Client: The target is the preprotein translocase subunit SecB from Capnocytophaga.

Its sequence is: MKRQLKISLKETFVQNLSFKRKHSNEPTLETEVSISPYVNFDDEQEQVYMVMFDGKFENSLFDLSLQFVAVFGTEAPIDEEFKTSDLVEVNSLAIAFPFMRSFLSTFTINAGIPPFILPAYNFSKEKK

The starting minibinder is: MSDIKFRILKMPLEVEEDGETRIIPYKAFYDDDGSFILFYEGPASPEVVEKMIEKVKEYIKKR

A model of the two together, with the target as the first chain:
């Protein structure tokens, strides 16, 4: 039987957040979005890994920087083949991304600014 | 893994209907190659949509 690692999202949290509210009366609003995804494996944690998004979101109404973390668990110990697998590089990113989207919309609403909502993103297209 | 970079543009469009000016908000999601996806709520005539496209193209070119 081919060994197949099942992944599950365990928790999410914000490691860093920087927010500066600005003022603008301009009717046109352009937001620059930059998100750097990466994954951390700790050799002492055989069945856990982290997906991280370092995001910067800048426009005339605010500057926001975010390090968003999603913690994943596996059914069996992680090996080197798993670390470069689509489960990690595609699926775990796709699972984590909506949670960051939700955080951003909720945070901006509570900050008293128009809700900032990231669009859907297809992580499988990064593999050309 | 590659960085994800794009821009979200929110714009108003002024249209005149029966001598009255109406403002229609809309969005464009675009990246470095200048291709974009429009999003707007409610019905819009082909002529109005073409104006939205034109305004987005002008904005991206000027940027």
């Amino acid at each position: 039987m081919k060994r197949q690692l099942k992944i599950s999202l365990k928790e999410t949290f914000v490691q860093n957040l920087s927010f500066k509210r600005k003022h603008s009366n301009e009717p046109t609003l352009e937001t620059e979005v930059s998100i750097s995804p990466y994954v951390n494996f700790d050799d002492e944690q055989e069945q856990v890994y982290m997906v991280m998004f370092d995001g910067k979101f800048e426009n005339s109404l605010f500057d926001l920087s975010l390090q968003f973390v999603a913690v994943f668990g596996t059914e069996a110990p992680i090996d080197e083949e798993f670390k470069t697998s689509d489960l990690v590089e595609v699926n775990s990113l796709a699972i984590a991304f909506p949670f960051m989207r939700s955080f951003l919309s909720t945070f901006t609403i509570n900050a008293g600014i128009p809700p900032f909502i990231l669009p859907a993103y297809n992580f499988s297209k990064e593999k050309k | 893994m590659s960085d994800i970079k794009f821009r979200i543009l929110k714009m108003p469009l002024e249209v005149e209907e029966d001598g009255e000016t109406r403002i229609i908000p809309y969005k464009a999601f675009y990246d470095d190659d200048g291709s974009f996806i429009l999003f707007y709520e409610g019905p819009a005539s082909p002529e109005v949509v073409e104006k939205m496209i034109e305004k987005v193209k002008e904005y991206i070119k000027k940027r």

Consultant: All structures and binding outcomes here are computed predictions, not laboratory measurements.

Client: The first step pairs R7K with K10T in the binder. Is that variant predicted to bind more strongly?

Consultant: No, it is predicted to bind about as well, so the parent sequence stays. On the binder's first strand, Arg7 forms salt bridges with target Glu30 and Glu32, while Lys7 touches both but bridges only to Glu32. Thr10 keeps Lys10's backbone hydrogen bond to target Leu29 but no longer rests against that residue. Both losses seem tolerable.

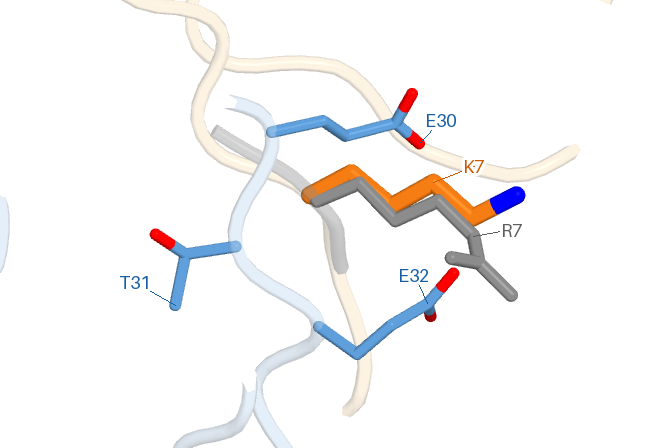
R7K is shown near target Glu30, Thr31 and Glu32, with the old side chain gray, the new one orange and the target's residues blue. Dashes in these pictures mark polar contacts in a single prediction; the text counts only contacts that most of the models share.

Client: Tell me whether the K5S variant gains or loses predicted affinity.

Consultant: Neither; predicted affinity is essentially unchanged, and the swap is dropped. Lys5, on the binder's first strand, lies against target Ser34, whereas the shorter serine only grazes Val33 and Ser34. The lysine's contact probably contributes little.

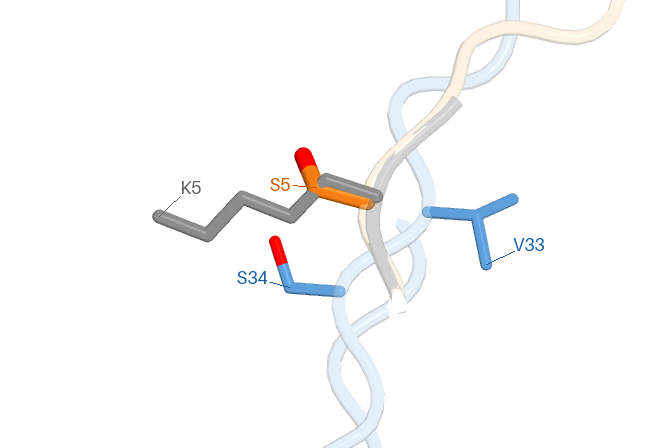
K5S is shown with target Val33 and Ser34.

Client: Can K62N be regarded as beneficial for engaging the target?

Consultant: No, it is inconsequential in the predictions and is not kept. Position 62 is in the binder's helix, where neither lysine nor asparagine makes lasting contact with the target.

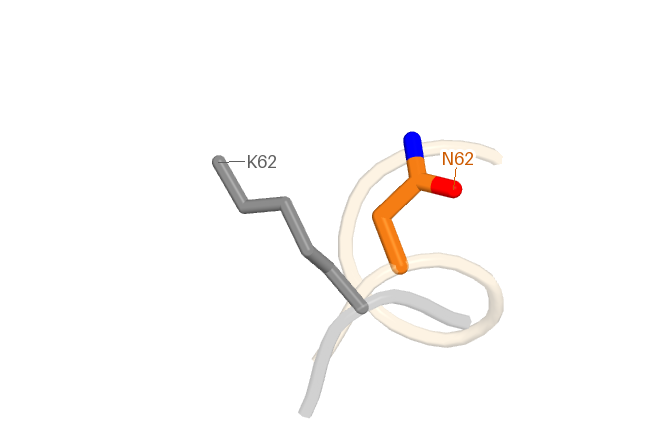
K62N is shown with no target residue near enough to draw.

Client: Is the variant with K10T alone expected to be a stronger binder?

Consultant: No, it is expected to bind about as well, so Lys10 remains. Threonine again holds the backbone hydrogen bond to target Leu29 and gives up the packing there, while binder Leu9 picks up a contact with target Thr28. A bond between backbones can survive a change of side chain, which may explain the tolerance.

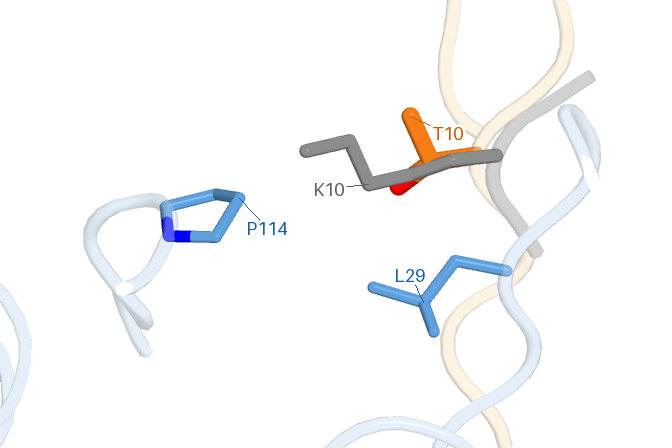
K10T is shown with target Leu29 and Pro114.

Client: Does D3L gain or lose modelled affinity?

Consultant: Neither; modelled affinity holds roughly level, and the parent sequence stands. Asp3, in the binder's opening loop, touches target Ser36 and hydrogen-bonds to it. Leucine still touches Ser36, but its hydrocarbon side chain cannot form the bond, which therefore looks dispensable.

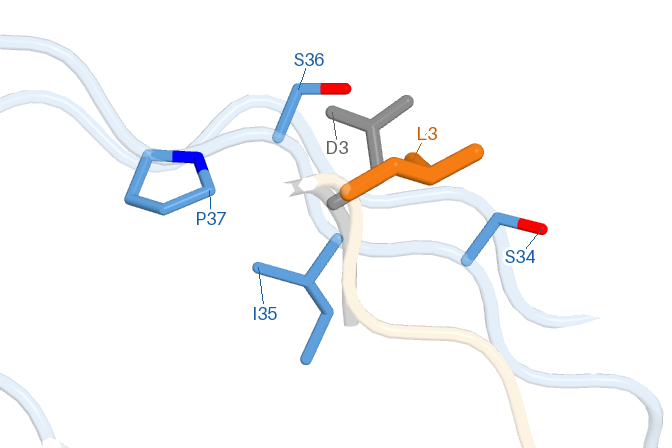
D3L is shown beside target Ser34 through Pro37.

Client: Can F6V together with R7H be regarded as beneficial?

Consultant: No, the pair is predicted to be detrimental and is discarded. In the parent sequence, Phe6 shares a backbone hydrogen bond with target Val33 and sits against Val33 and Pro119, while binder Arg7 pairs with target Glu30 and Glu32. The variant cannot be placed reliably on the target, so its contacts are unknown. Valine offers less nonpolar surface and histidine is mostly uncharged, so either swap could be responsible.

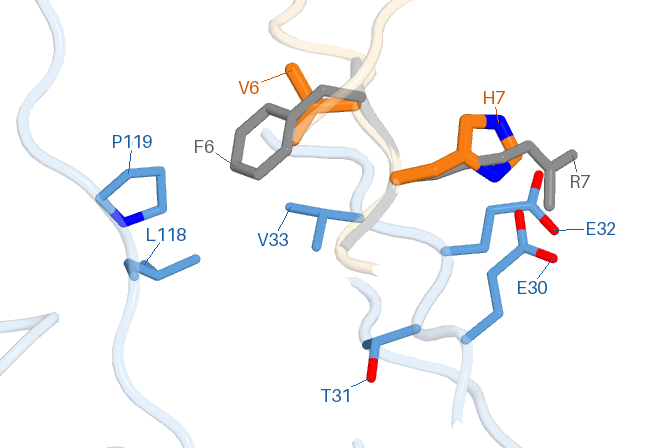
F6V and R7H are shown with target Glu30 through Val33, Leu118 and Pro119.

Client: Is the L9Y variant predicted to be a stronger binder?

Consultant: No, it is predicted to be far weaker, so Leu9 stays. This leucine on the binder's first strand leans on target Glu30, and with tyrosine no dependable binding arrangement emerges. The larger ring may fit poorly there, though that is only an inference.

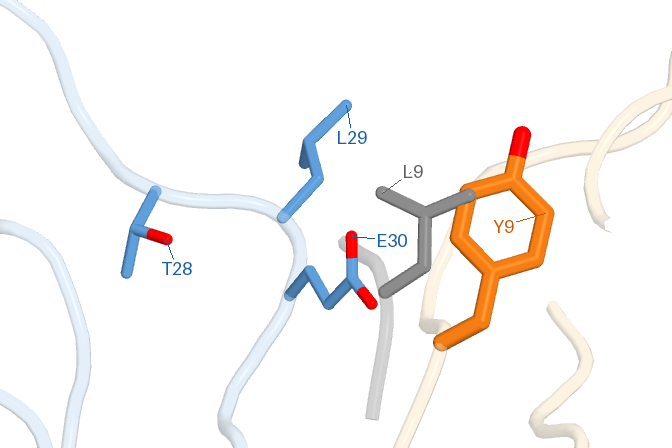
L9Y is shown with target Thr28, Leu29 and Glu30.

Client: Tell me whether D3E gains or loses computed affinity.

Consultant: Neither; computed affinity is about the same, and Asp3 is retained. The longer glutamate hydrogen-bonds to target Ser34 instead of Ser36, and binder Met1 loses touch with target Tyr38. This loop position apparently accepts more than one arrangement.

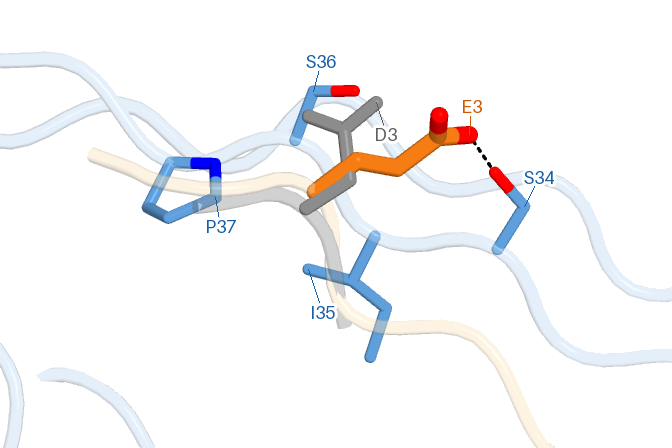
D3E is shown with target Ser34, Ile35, Ser36 and Pro37.

Client: Can M1S be regarded as beneficial for engaging the target?

Consultant: Yes, it is predicted to be beneficial, and it joins the parent sequence. Met1, at the tip of the binder's opening loop, reaches target Pro37, Tyr38, Val39 and Leu93, while serine touches only Pro37. The lost contacts do not explain the gain, although a small polar residue may suit a chain end better.

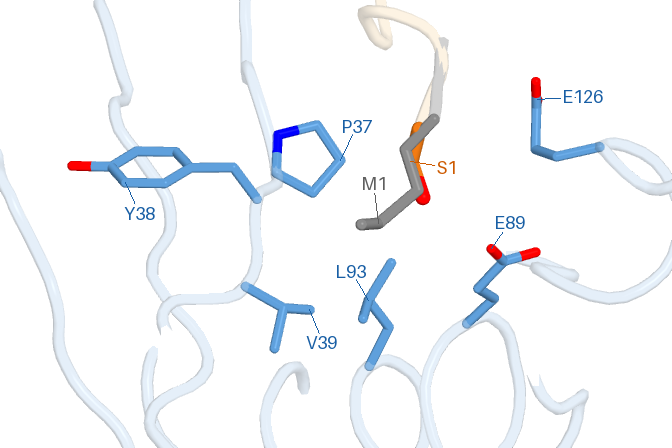
M1S is shown among target residues including Pro37, Tyr38, Val39 and Leu93.

Client: The next step combines S1F and L9S. Is that expected to give a stronger binder?

Consultant: No, a much weaker one is expected, and neither swap is kept. Binder Ser1 touches target Pro37 and binder Leu9 touches target Glu30, but the variant yields no trustworthy complex to compare. Losing Leu9 is a plausible cause, given L9Y, yet the bulky Phe1 could also contribute.

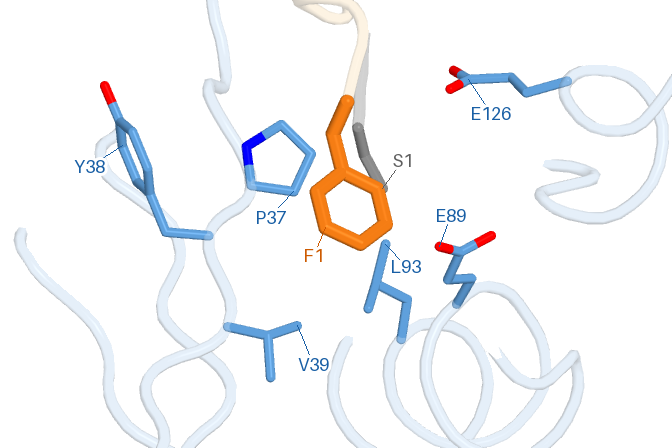
S1F is shown among target residues including Pro37, Tyr38, Val39 and Leu93.

Client: Does the K10E variant gain or lose predicted affinity?

Consultant: It gains predicted affinity, so Glu10 is carried forward with Ser1. Like the lysine, glutamate lies against target Leu29 and shares a backbone hydrogen bond with it, so the contacts show no reason for the gain. Since neutral threonine makes little difference, the benefit may come from adding negative charge more than from removing positive charge.

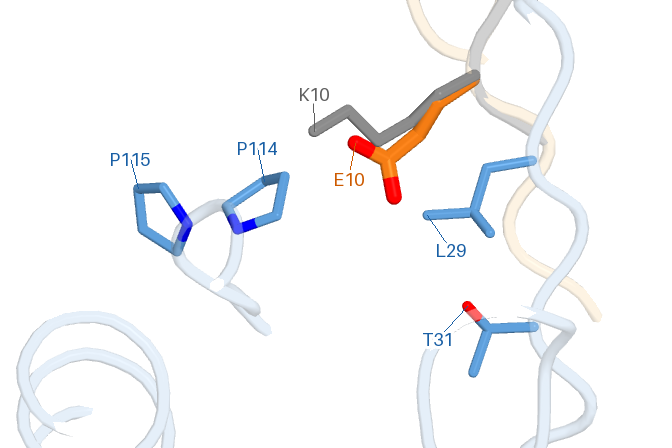
K10E is shown with target Leu29, Thr31, Pro114 and Pro115.

Client: Can D3I with I4F be considered beneficial?

Consultant: No, the combination is modelled as detrimental and is set aside. Binder Ile3 loses the aspartate's hydrogen bond to target Ser36 and only skims Ser34 through Ser36. On the binder's first strand, Ile4 bonds to the backbone of target Ile35 and nestles against Tyr121 and Phe123. Phenylalanine keeps all that and adds packing with target Ile35, Pro37 and Glu126. More contact evidently need not mean a better design, but the effects of the two swaps cannot be separated.

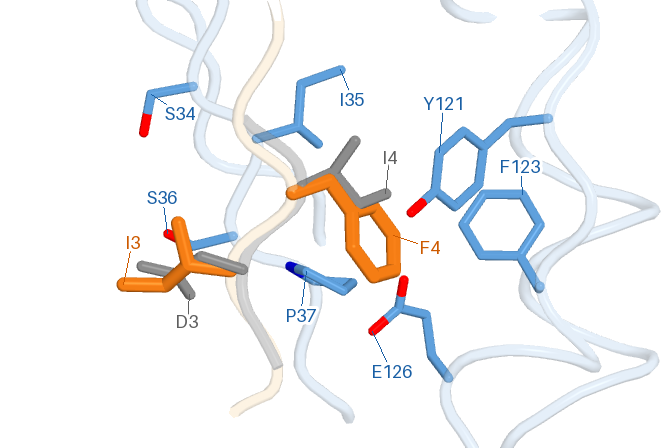
I4F and D3I are shown with target Ser34 through Pro37, Tyr121, Phe123 and Glu126.

Client: Is the S35N variant computed to be a stronger binder?

Consultant: No, it is computed to be far weaker, so Ser35 stays. On the binder's third strand, neither serine nor asparagine has a persistent target contact, and the only new contact is between binder Met11 and target Thr28. That leaves the loss unexplained; an effect on the binder's own fold is one possibility.

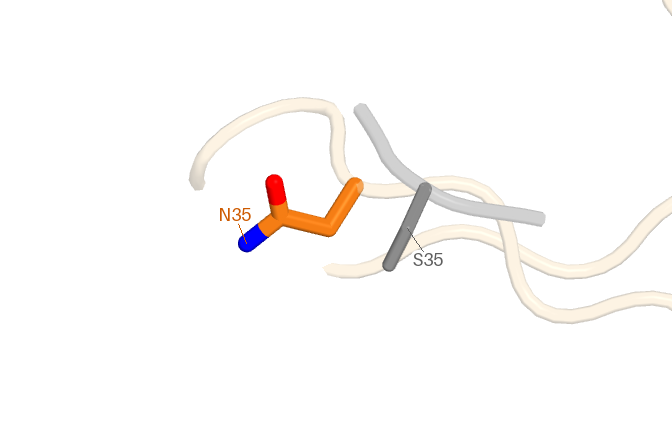
S35N is shown with no target residue close enough to appear.

Client: Tell me whether S2P with K62N gains or loses predicted affinity.

Consultant: Neither; predicted affinity is much the same, and the parent sequence is unchanged. Ser2 in the binder's opening loop hydrogen-bonds to target Glu126, whereas proline gives up that bond and just brushes target Pro37. Binder position 62 again has no stable contact with the target before or after.

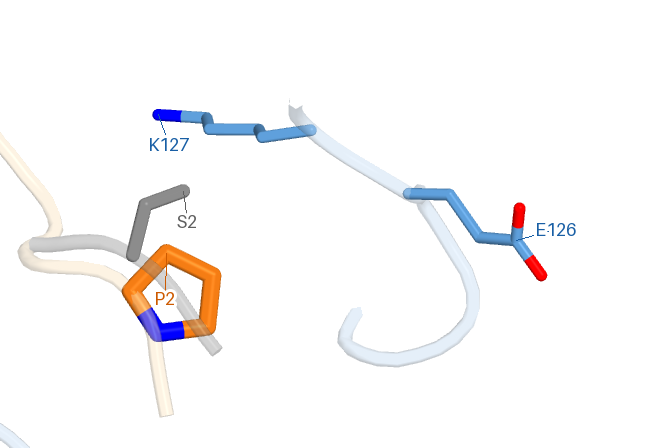
S2P is shown with target Glu126 and Lys127.

Client: Can F29V with K55N be regarded as beneficial for engaging the target?

Consultant: Yes, the pair is predicted to be beneficial, and both enter the parent sequence. On the binder's second strand, Phe29 meets target Pro119, and the smaller valine preserves that contact. In the binder's helix, neither Lys55 nor Asn55 consistently reaches the target. Valine favors strands and may fit more comfortably, but neither swap is tried alone, so neither can take the credit.

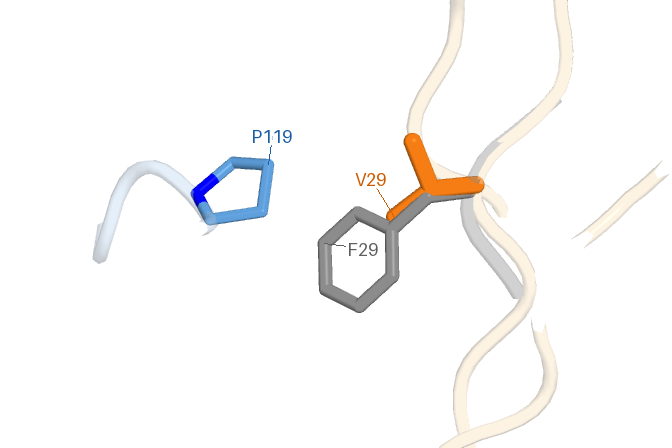
F29V is shown with target Pro119.

Client: Is the variant with F6M and E10T predicted to bind more strongly?

Consultant: No, it is predicted to bind far more weakly, and both swaps are dropped. Met6 keeps Phe6's backbone bond to target Val33 and its contacts with Val33 and Pro119. Thr10 keeps the backbone bond to target Leu29 but loses Glu10's packing there. Binder Ile4 also gains packing with target Ile35, and binder Phe39 with target Pro119. Removing Glu10 probably undoes its benefit, and flexible methionine may be a poor substitute for a rigid ring, but their shares are unknown.

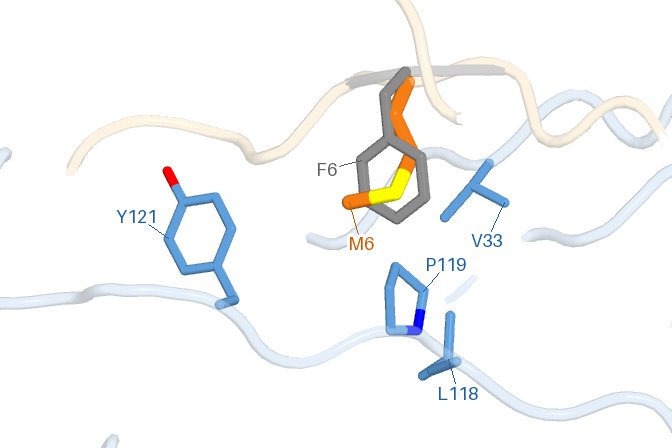
F6M is shown with target Val33, Leu118, Pro119 and Tyr121.

Client: Does I4K gain or lose modelled affinity?

Consultant: It loses a great deal of modelled affinity, so Ile4 remains. Lysine retains the backbone bond to target Ile35 and still lies against Tyr121 and Phe123, where partly burying a charge is probably costly. Elsewhere, binder Phe6 parts from target Pro119, and binder Pro12 from target Pro27. Binder Leu9 and Phe39 now touch target Thr28 and Pro119 respectively, and binder Lys27 hydrogen-bonds to the backbone of target Ile117, apparently without compensating.

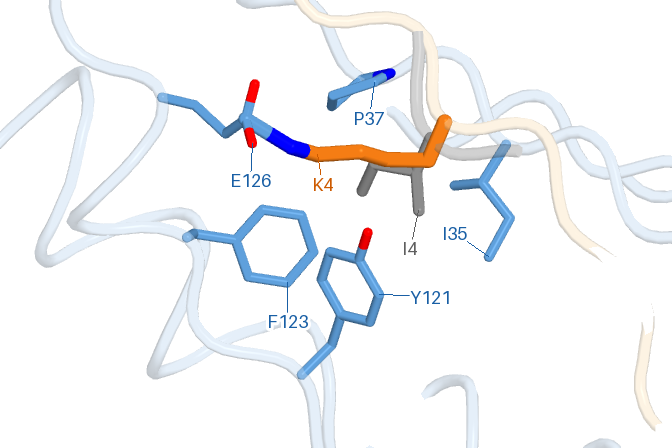
I4K is shown with target Ile35, Pro37, Tyr121, Phe123 and Glu126.

Client: Which design comes out best overall?

Consultant: The one carrying M1S, K10E, F29V and K55N. It is predicted to bind far better than the starting design, with a confidently modelled interface.

Its sequence is: SSDIKFRILEMPLEVEEDGETRIIPYKAVYDDDGSFILFYEGPASPEVVEKMIENVKEYIKKR

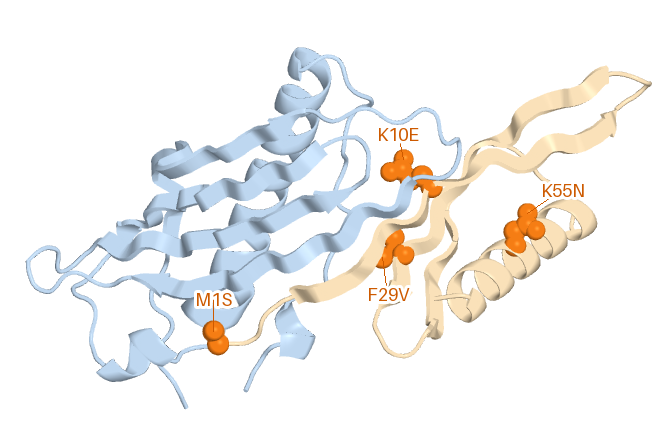
The whole final complex is shown with the target pale blue, the binder pale orange and the side chains that differ from the start as orange spheres.

Client: What does this target want from a binder?

Consultant: The predictions favor a strand laid alongside the target's own, with binder residues 4, 6, 8 and 10 making backbone hydrogen bonds to target Ile35, Val33, Thr31 and Leu29 respectively. Nonpolar side chains accompany that pairing: binder Ile4 against target Tyr121 and Phe123, binder Phe6 against target Val33 and Pro119, and binder Ile8, never varied, against target Val33 and Phe116. Binder Val29 also meets target Pro119 and is favored in combination with Asn55.

Target Glu30 draws polar partners, taking salt bridges from binder Arg7 and Arg63 and hydrogen bonds from binder Tyr30 and Tyr59. Arg7 also pairs with target Glu32, and lysine appears acceptable in its place. The predictions prefer glutamate at binder position 10 and a small serine at position 1, while positions 2, 3, 5 and 62 tolerate some change.

They argue against lysine at binder position 4, tyrosine at 9 and asparagine at 35, even though 35 has no lasting target contact. Less certainly, because the evidence comes from paired swaps, they favor keeping Phe6, Leu9 and a positive charge at 7, and avoiding a bulky ring at 4.